# Minibinder variants against a Bacteroidota ATP-binding cassette domain-containing protein

Target sequence: MAFNPLHSSSAPRHTTENRPASHVNISVENLGKKFNREWIFRDLSFTFQSGQTYAITGPNGSGKSTLLQILWGQMPPSLGKVKYTSANGEMPSEEIYQHISVATPYLDLIDEFTLSEQLRFHFRLKSSRYAMSEVEMLEKMNLLHARNKYISNLSSGMKQRVKLALAFFSQAEVVFLDEPGTNLDNQAFEWYGEQLQNLPDNALVFIASNQAIEYPANAQKLDIMRFK

Starting binder: MTKKEKRQQVLKELIEDLKKYLKELNYSKEDKHLVKKVYKELDKIVENAEDEEKFYYAIRLMKKMGLKFDLDEVIEEVEEANK

The predicted pose of the binder on its target:
Amino acid sequence: MAFNPLHSSSAPRHTTENRPASHVNISVENLGKKFNREWIFRDLSFTFQSGQTYAITGPNGSGKSTLLQILWGQMPPSLGKVKYTSANGEMPSEEIYQHISVATPYLDLIDEFTLSEQLRFHFRLKSSRYAMSEVEMLEKMNLLHARNKYISNLSSGMKQRVKLALAFFSQAEVVFLDEPGTNLDNQAFEWYGEQLQNLPDNALVFIASNQAIEYPANAQKLDIMRFK
Amino acid sequence: MTKKEKRQQVLKELIEDLKKYLKELNYSKEDKHLVKKVYKELDKIVENAEDEEKFYYAIRLMKKMGLKFDLDEVIEEVEEANK
Repeated sequence: MAFNPLHSSSAPRHTTENRPASHVNISVENLGKKFNREWIFRDLSFTFQSGQTYAITGPNGSGKSTLLQILWGQMPPSLGKVKYTSANGEMPSEEIYQHISVATPYLDLIDEFTLSEQLRFHFRLKSSRYAMSEVEMLEKMNLLHARNKYISNLSSGMKQRVKLALAFFSQAEVVFLDEPGTNLDNQAFEWYGEQLQNLPDNALVFIASNQAIEYPANAQKLDIMRFK
Repeated sequence: MTKKEKRQQVLKELIEDLKKYLKELNYSKEDKHLVKKVYKELDKIVENAEDEEKFYYAIRLMKKMGLKFDLDEVIEEVEEANK
């Protein structure tokens, strides 16, 4: 029995077609975050429902990324609580990471990896949504030619495409996209829109953005400035 | 102690714990290669510990790699530090 030091669980992590997605909601009650005695936002109460896309809007620096980081459990709120629920009831906080995927400008890829190594490392820790080989993933990203390049040598647009692909190709019931159109040319932006449309019907999607073209027209908008 | 200094202290402690944890595992040459590169990335984050978002990324990455610690207690410890 060989142990994998990057072991992510006792179950296979590379195949998701036979693992039905859970119905996941996120409830927040009296949610607030304060930095240096200034409220970034407060008094946010809402239930984010499975299958919906939510656009978190507001000017740069208004707290959009902060809200998303609190929702996905990267940082704690100053007030209030975040609860993930499924058909099985409330999800324990230590299990939330298994059910989310994230693309954000603030989380870096590992510069010391080649692109191939980044994909292998990521999918040792996270199950894939689709049954795809590394080559197939690289083809879907239009980055097969870059498989042996170090992450540090990718352009900002290529890095953004990798971050988005990791978020879309990961098995997750909740997807967080923070400024997803950053550094994308038109072709990559169209690819982003296609991936967003291909998410399962029960996916819960958060998009932090000031640009309406980055989220679908039917997204429910939440203006973070309403909670200042 | 400033929050930057506290983050550096916490990261260094967790990285050492991660190294001990991973040495106890039997893993492939390819996994050892990847892990060494992860250590280099974590060391860079220690040097840039003023970046709160990279700090939180690092501690969650180590937890995903199997390091056992109470995530909420670590976050609270850093949040209680002086700025």

All structures and binding changes described here are computed predictions, not laboratory observations.

## Helices 2 and 3

Q: Binder Lys37 lies against target Glu112, Phe113 and Glu117, hydrogen-bonding to the Glu112 backbone and forming a salt bridge with Glu117. Binder Tyr57 touches target Leu107. Is Lys37Leu/Tyr57Asp predicted to bind worse than the start, our first incumbent?

A: Yes, far worse, with no reliable pose. Leucine cannot form the salt bridge and aspartate suits a nonpolar neighbour poorly, so either edit could be responsible.

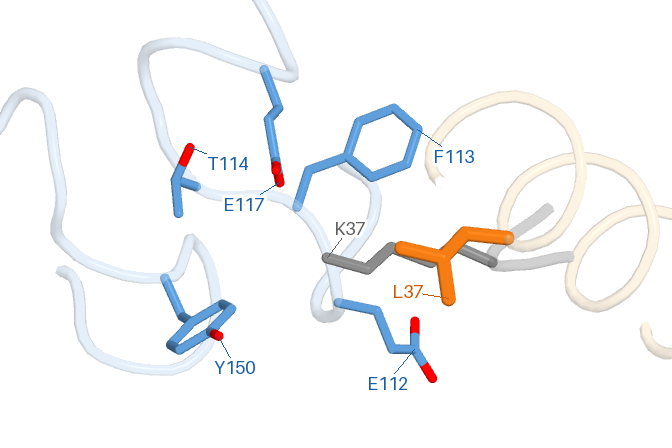
Lys37Leu, with the old side chain gray, the new one orange, and target residues including Glu112, Phe113 and Glu117 blue. Only one of the repeated predictions is pictured each time, with dashes for its possible hydrogen bonds; the description keeps to bonds found in a majority of the models.

Q: Binder Tyr56 rests on target Gln74 and Met75. Should we expect Tyr56Gln to bind worse than the incumbent?

A: Yes, much worse. The variant cannot be placed with confidence, perhaps because glutamine lacks the ring's broad packing surface.

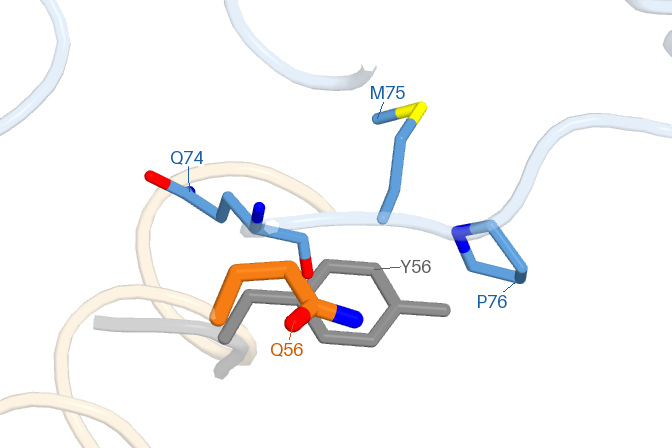
Tyr56Gln, laid onto the earlier design's pose, beside target Gln74, Met75 and Pro76.

Q: Binder Lys64 touches target Tyr97. Lys64Glu: good or bad for predicted binding?

A: Good: computed affinity rises, and this variant becomes the incumbent. Glu64 keeps that contact, adding a salt bridge to target Lys126 and a backbone hydrogen bond with target Phe3. An acid probably suits the nearby positive charge better.

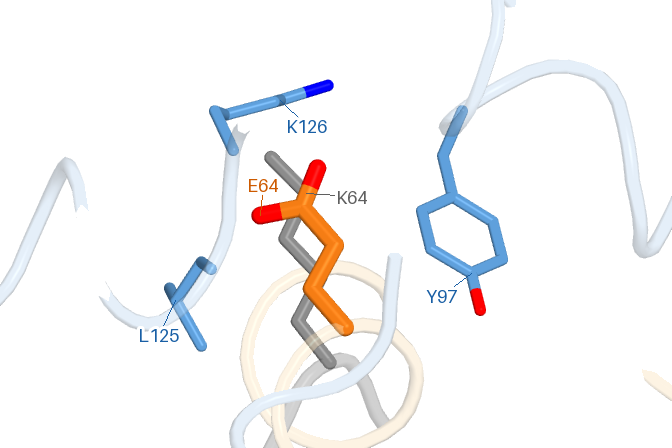
Lys64Glu beside target Tyr97, Leu125 and Lys126.

Q: Binder Glu41 sits against target Ile110. How does Glu41His fare against the incumbent?

A: It is predicted to fare worse. His41 keeps that contact and hydrogen-bonds to target Glu112, but the binder shifts, gaining contacts with target Phe121 and Leu125 while losing others with Pro5 and Gln69. The rearrangement may cost more than it returns.

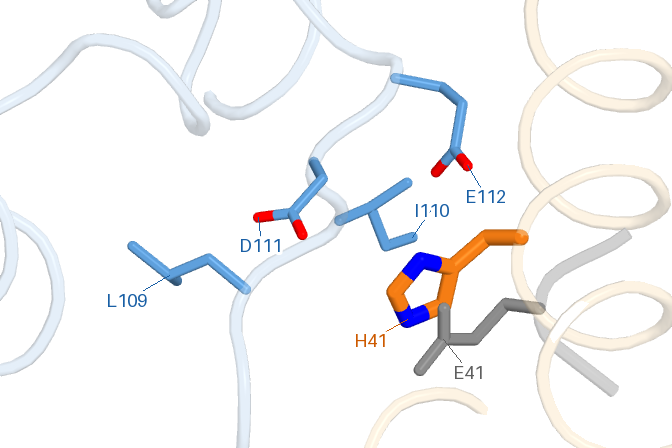
Glu41His beside target Ile110, Asp111 and Glu112.

Q: Binder Lys37 still links the target's Glu112 backbone and Glu117. Is Lys37Arg expected to bind worse?

A: Yes, far worse, and no dependable pose emerges. The charge is unchanged, which suggests that the site needs lysine's size and bonding geometry too.

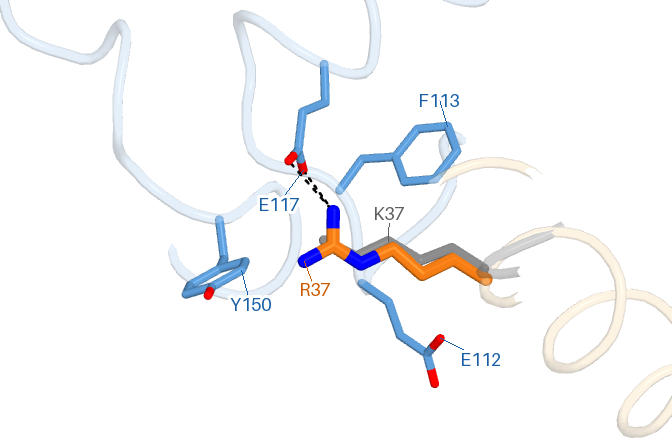
Lys37Arg beside target Glu112, Phe113 and Glu117.

## Around the edges of the interface

Q: Binder Asp31 touches target Pro5 and pairs with target Arg124, while binder Ile75, on helix 4, meets target Pro76. Should we expect weaker binding from Asp31Asn/Ile75Arg?

A: Yes, far weaker than the incumbent's, with the placement uncertain. Removing a salt bridge or putting a charge into a nonpolar contact could each be the cause.

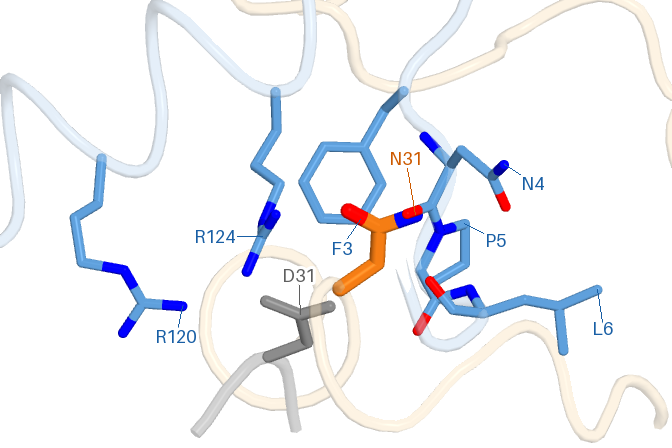
Asp31Asn, laid onto the earlier design's pose, near target Pro5, Arg120 and Arg124.

Q: Binder Gly66, in the loop after helix 3, grazes target Ala2 and Phe3. Gly66Phe: good idea or bad?

A: Bad: predicted binding drops sharply, with no trustworthy pose. The loop may need glycine's backbone freedom or lack room for a ring.

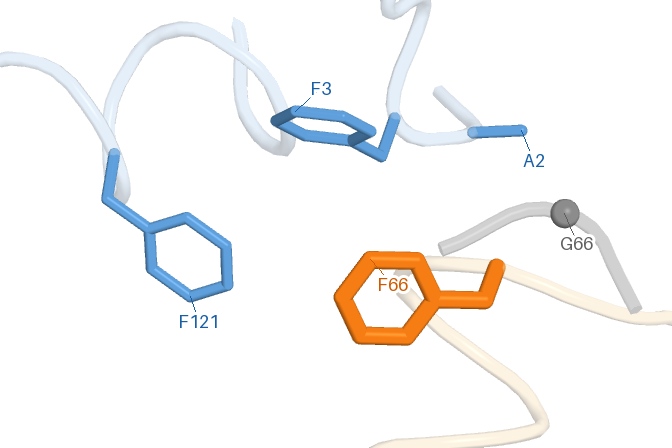
Gly66Phe, laid onto the earlier design's pose, near target Ala2, Phe3 and Phe121.

Q: Binder Glu53, on helix 3, contacts target Gln69 and Tyr106, hydrogen-bonding to Gln69 and, through its backbone, to target Gln74. How does Glu53Asn compare with the incumbent?

A: It is predicted to bind better and is carried forward. Asn53 retains only Tyr106. Binder Met65 gains a backbone hydrogen bond with target Phe3, while contacts with target Pro76 and Gly73 are lost. These changes do not readily explain the gain.

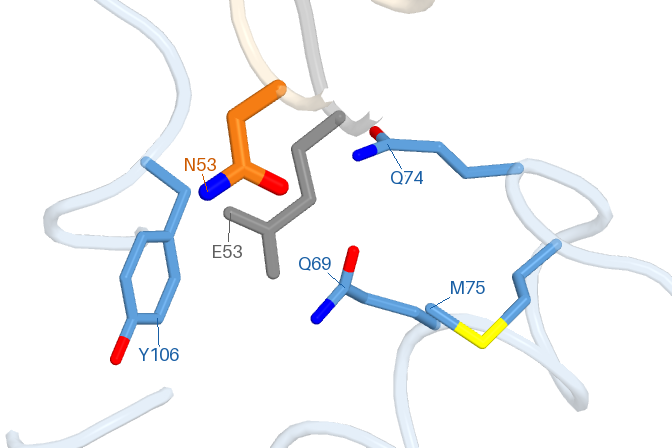
Glu53Asn beside target Gln69, Gln74 and Tyr106.

Q: In this incumbent, binder Glu41 still rests on target Ile110. Is Glu41His predicted to bind worse here?

A: Yes, worse. His41 touches target Ile110 and hydrogen-bonds to Glu112, but the pose moves again. Helix 1 gains contacts with target Phe121 and Leu125 as binder Leu25 and Tyr27 leave target Pro5, apparently a poor trade.

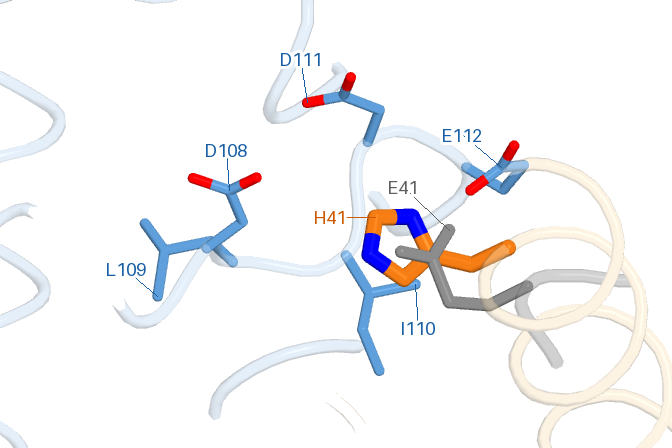
Glu41His beside target Asp108, Ile110 and Glu112.

Q: Binder Tyr21, on helix 1, brushes target Ala2 and Phe3, and Leu25 in the following loop touches target Pro5. Should we expect Tyr21Trp/Leu25Thr to bind worse?

A: Yes, worse than the incumbent. Trp21 only skims target Asn4, and Thr25 target Phe3, while binder Tyr27 also leaves Pro5. Looser packing there is a plausible cause, though neither edit is isolated.

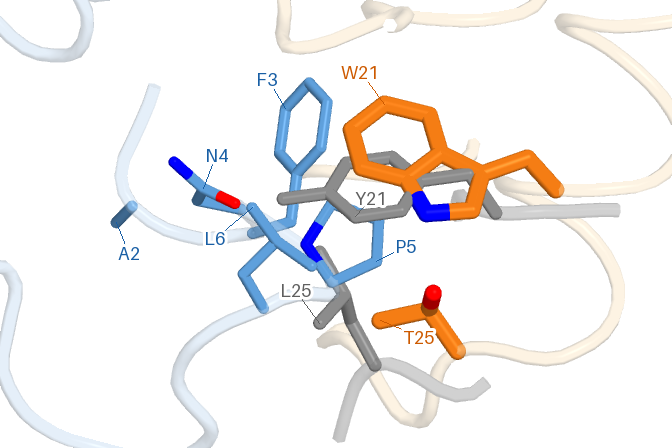
Tyr21Trp/Leu25Thr near target Phe3, Asn4 and Pro5.

## Along helix 3

Q: Binder Tyr56 now leans on target Gln74 alone. Tyr56Gln: good or bad in this setting?

A: Bad: computed binding falls steeply, again without a reliable pose. The ring seems to matter more than its sparse contacts suggest.

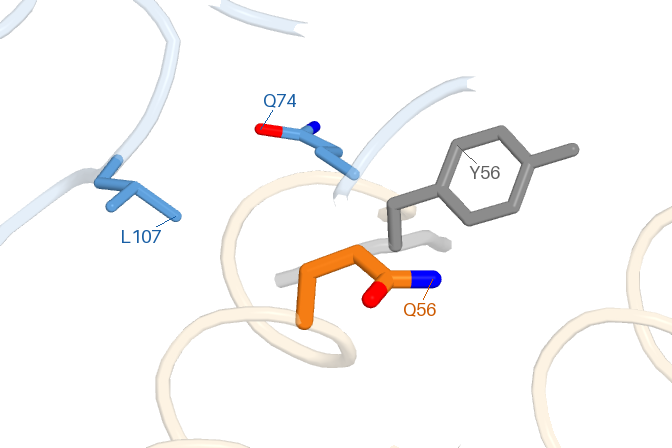
Tyr56Gln beside target Gln74 and Leu107.

Q: Binder Glu64 lies against target Tyr97. How does the reversal Glu64Lys fare?

A: It is predicted to fare far worse. Lys64 still reaches Tyr97, but the binder shifts and loses contacts with target Phe3. Repulsion from target Lys126 is a likely contributor.

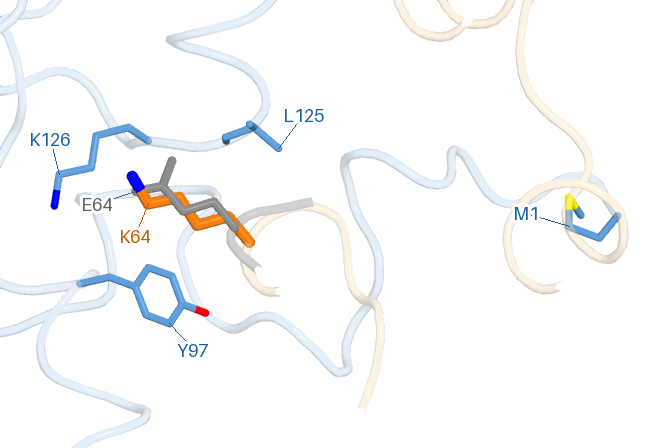
Glu64Lys beside target Tyr97, Leu125 and Lys126.

Q: Starting from that same contact with target Tyr97, is the neutral Glu64Asn expected to bind worse?

A: Yes, worse. Asn64 only grazes target Phe3, Tyr97 and Leu125. Acid ahead of neutral ahead of base suggests a charge preference, although this incumbent shows no steady salt bridge to target Lys126.

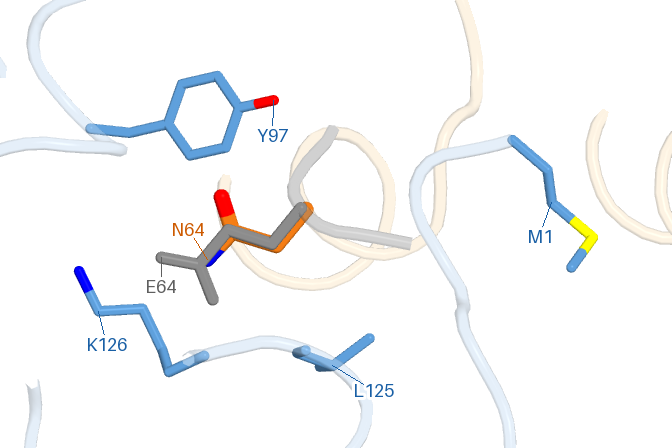
Glu64Asn beside target Tyr97, Leu125 and Lys126.

## The first loop and the central helices

Q: Binder loop residue Tyr27 touches target Pro5, and binder Glu41 touches target Ile110. Should we expect Tyr27Leu/Glu41His to bind worse than the incumbent?

A: No, it is predicted to bind better, and both edits are kept. Leu27 has no lasting target contact, while His41 meets target Ile110 and hydrogen-bonds to Glu112. Binder Val38 and Tyr56 gain contacts with target Phe113 and Met75, respectively. Glu41His alone loses on this background, so Leu27 may let histidine fit without displacing the binder. Leu27 alone is untested.

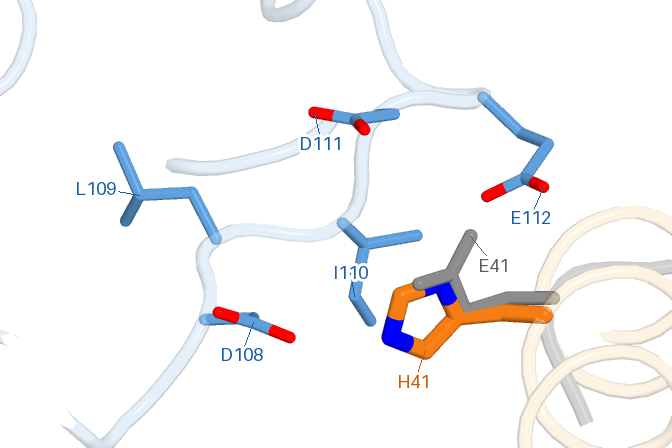
Glu41His beside target Asp108, Ile110 and Glu112.

Q: Binder Leu25 and Lys63 lightly brush target Asn4 and Glu94, respectively. Leu25Lys/Lys63Arg: good idea or bad?

A: Neither: predicted binding holds about steady, and the incumbent stays. Lys25 grazes target Met1 and Arg63 still only skims Glu94, so both probably contribute little.

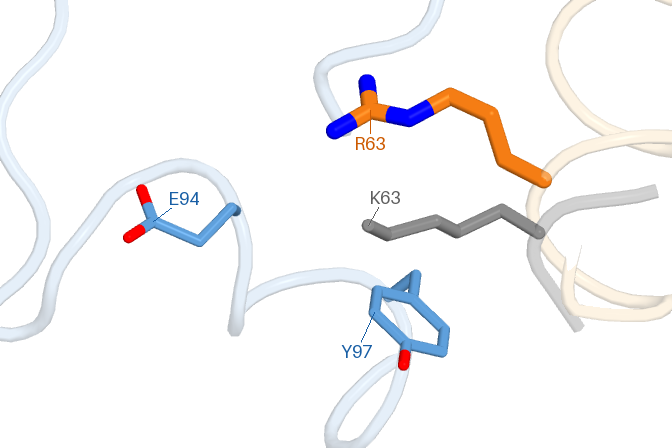
Lys63Arg near target Glu94 and Tyr97.

Q: Binder Leu61, on helix 3, nestles against target Phe121. How does Leu61Glu compare with the incumbent?

A: Its modelled binding is far worse. Glu61 leaves Phe121 and scarcely reaches target Leu107 and Asp108. Binder His41 and Tyr57 lose their hydrogen bonds, and Tyr57 finds other partners. A carboxylate probably sits badly between a nonpolar patch and an acid.

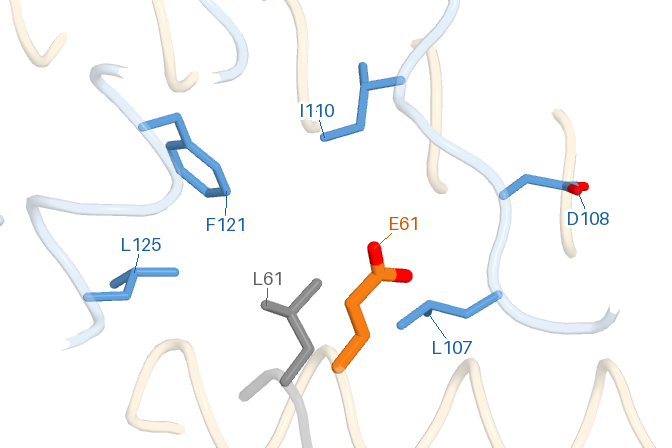
Leu61Glu near target Leu107, Asp108 and Phe121.

Q: Binder Leu34 contacts target Phe113, Glu117 and Phe121. Binder Tyr57 touches target Leu107 and hydrogen-bonds to the Asp108 backbone. Is Leu34Tyr/Tyr57Trp predicted to bind worse?

A: No, about equally, so the incumbent stays. Tyr34 keeps the same partners, and Trp57 keeps the hydrogen bond while resting on target Asp108 and Ile110. Together, these larger side chains appear to do much the same job.

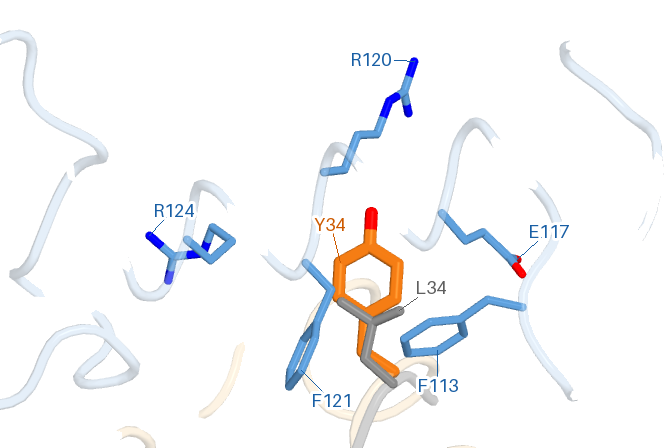
Leu34Tyr beside target Phe113, Glu117 and Phe121.

## The whole interface

The best design is Tyr27Leu/Glu41His/Glu53Asn/Lys64Glu. It is predicted to bind far better than the start, and its interface is modelled with confidence.

Final binder: MTKKEKRQQVLKELIEDLKKYLKELNLSKEDKHLVKKVYKHLDKIVENAEDENKFYYAIRLMKEMGLKFDLDEVIEEVEEANK

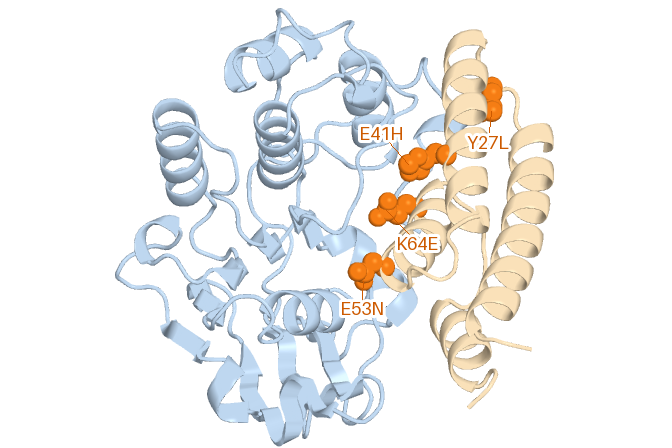
The final complex, with the target pale blue, the binder pale orange and side chains that differ from the start as orange spheres.

The predictions favor a nonpolar centre, with binder Leu34, Val38, Leu61 and Met65 covering the target's Phe113 and Phe121 patch. Alongside it, they favor keeping binder Tyr56 against target Gln74, Met75 and Pro76, and an aromatic side chain at binder position 57 that can hydrogen-bond to the target's Asp108 backbone.

Around that centre, they favor matched charges: binder Lys37 for target Glu117, binder Glu64 for target Lys126, and possibly binder Asp31 for target Arg124. They also prefer Asn53 in the binder, and His41 only when accompanied by Leu27.

On the binder, the predictions argue against an acid at position 61, lysine or asparagine at 64, glutamine at 56, a bulky ring in place of Gly66, and even the seemingly conservative arginine at 37.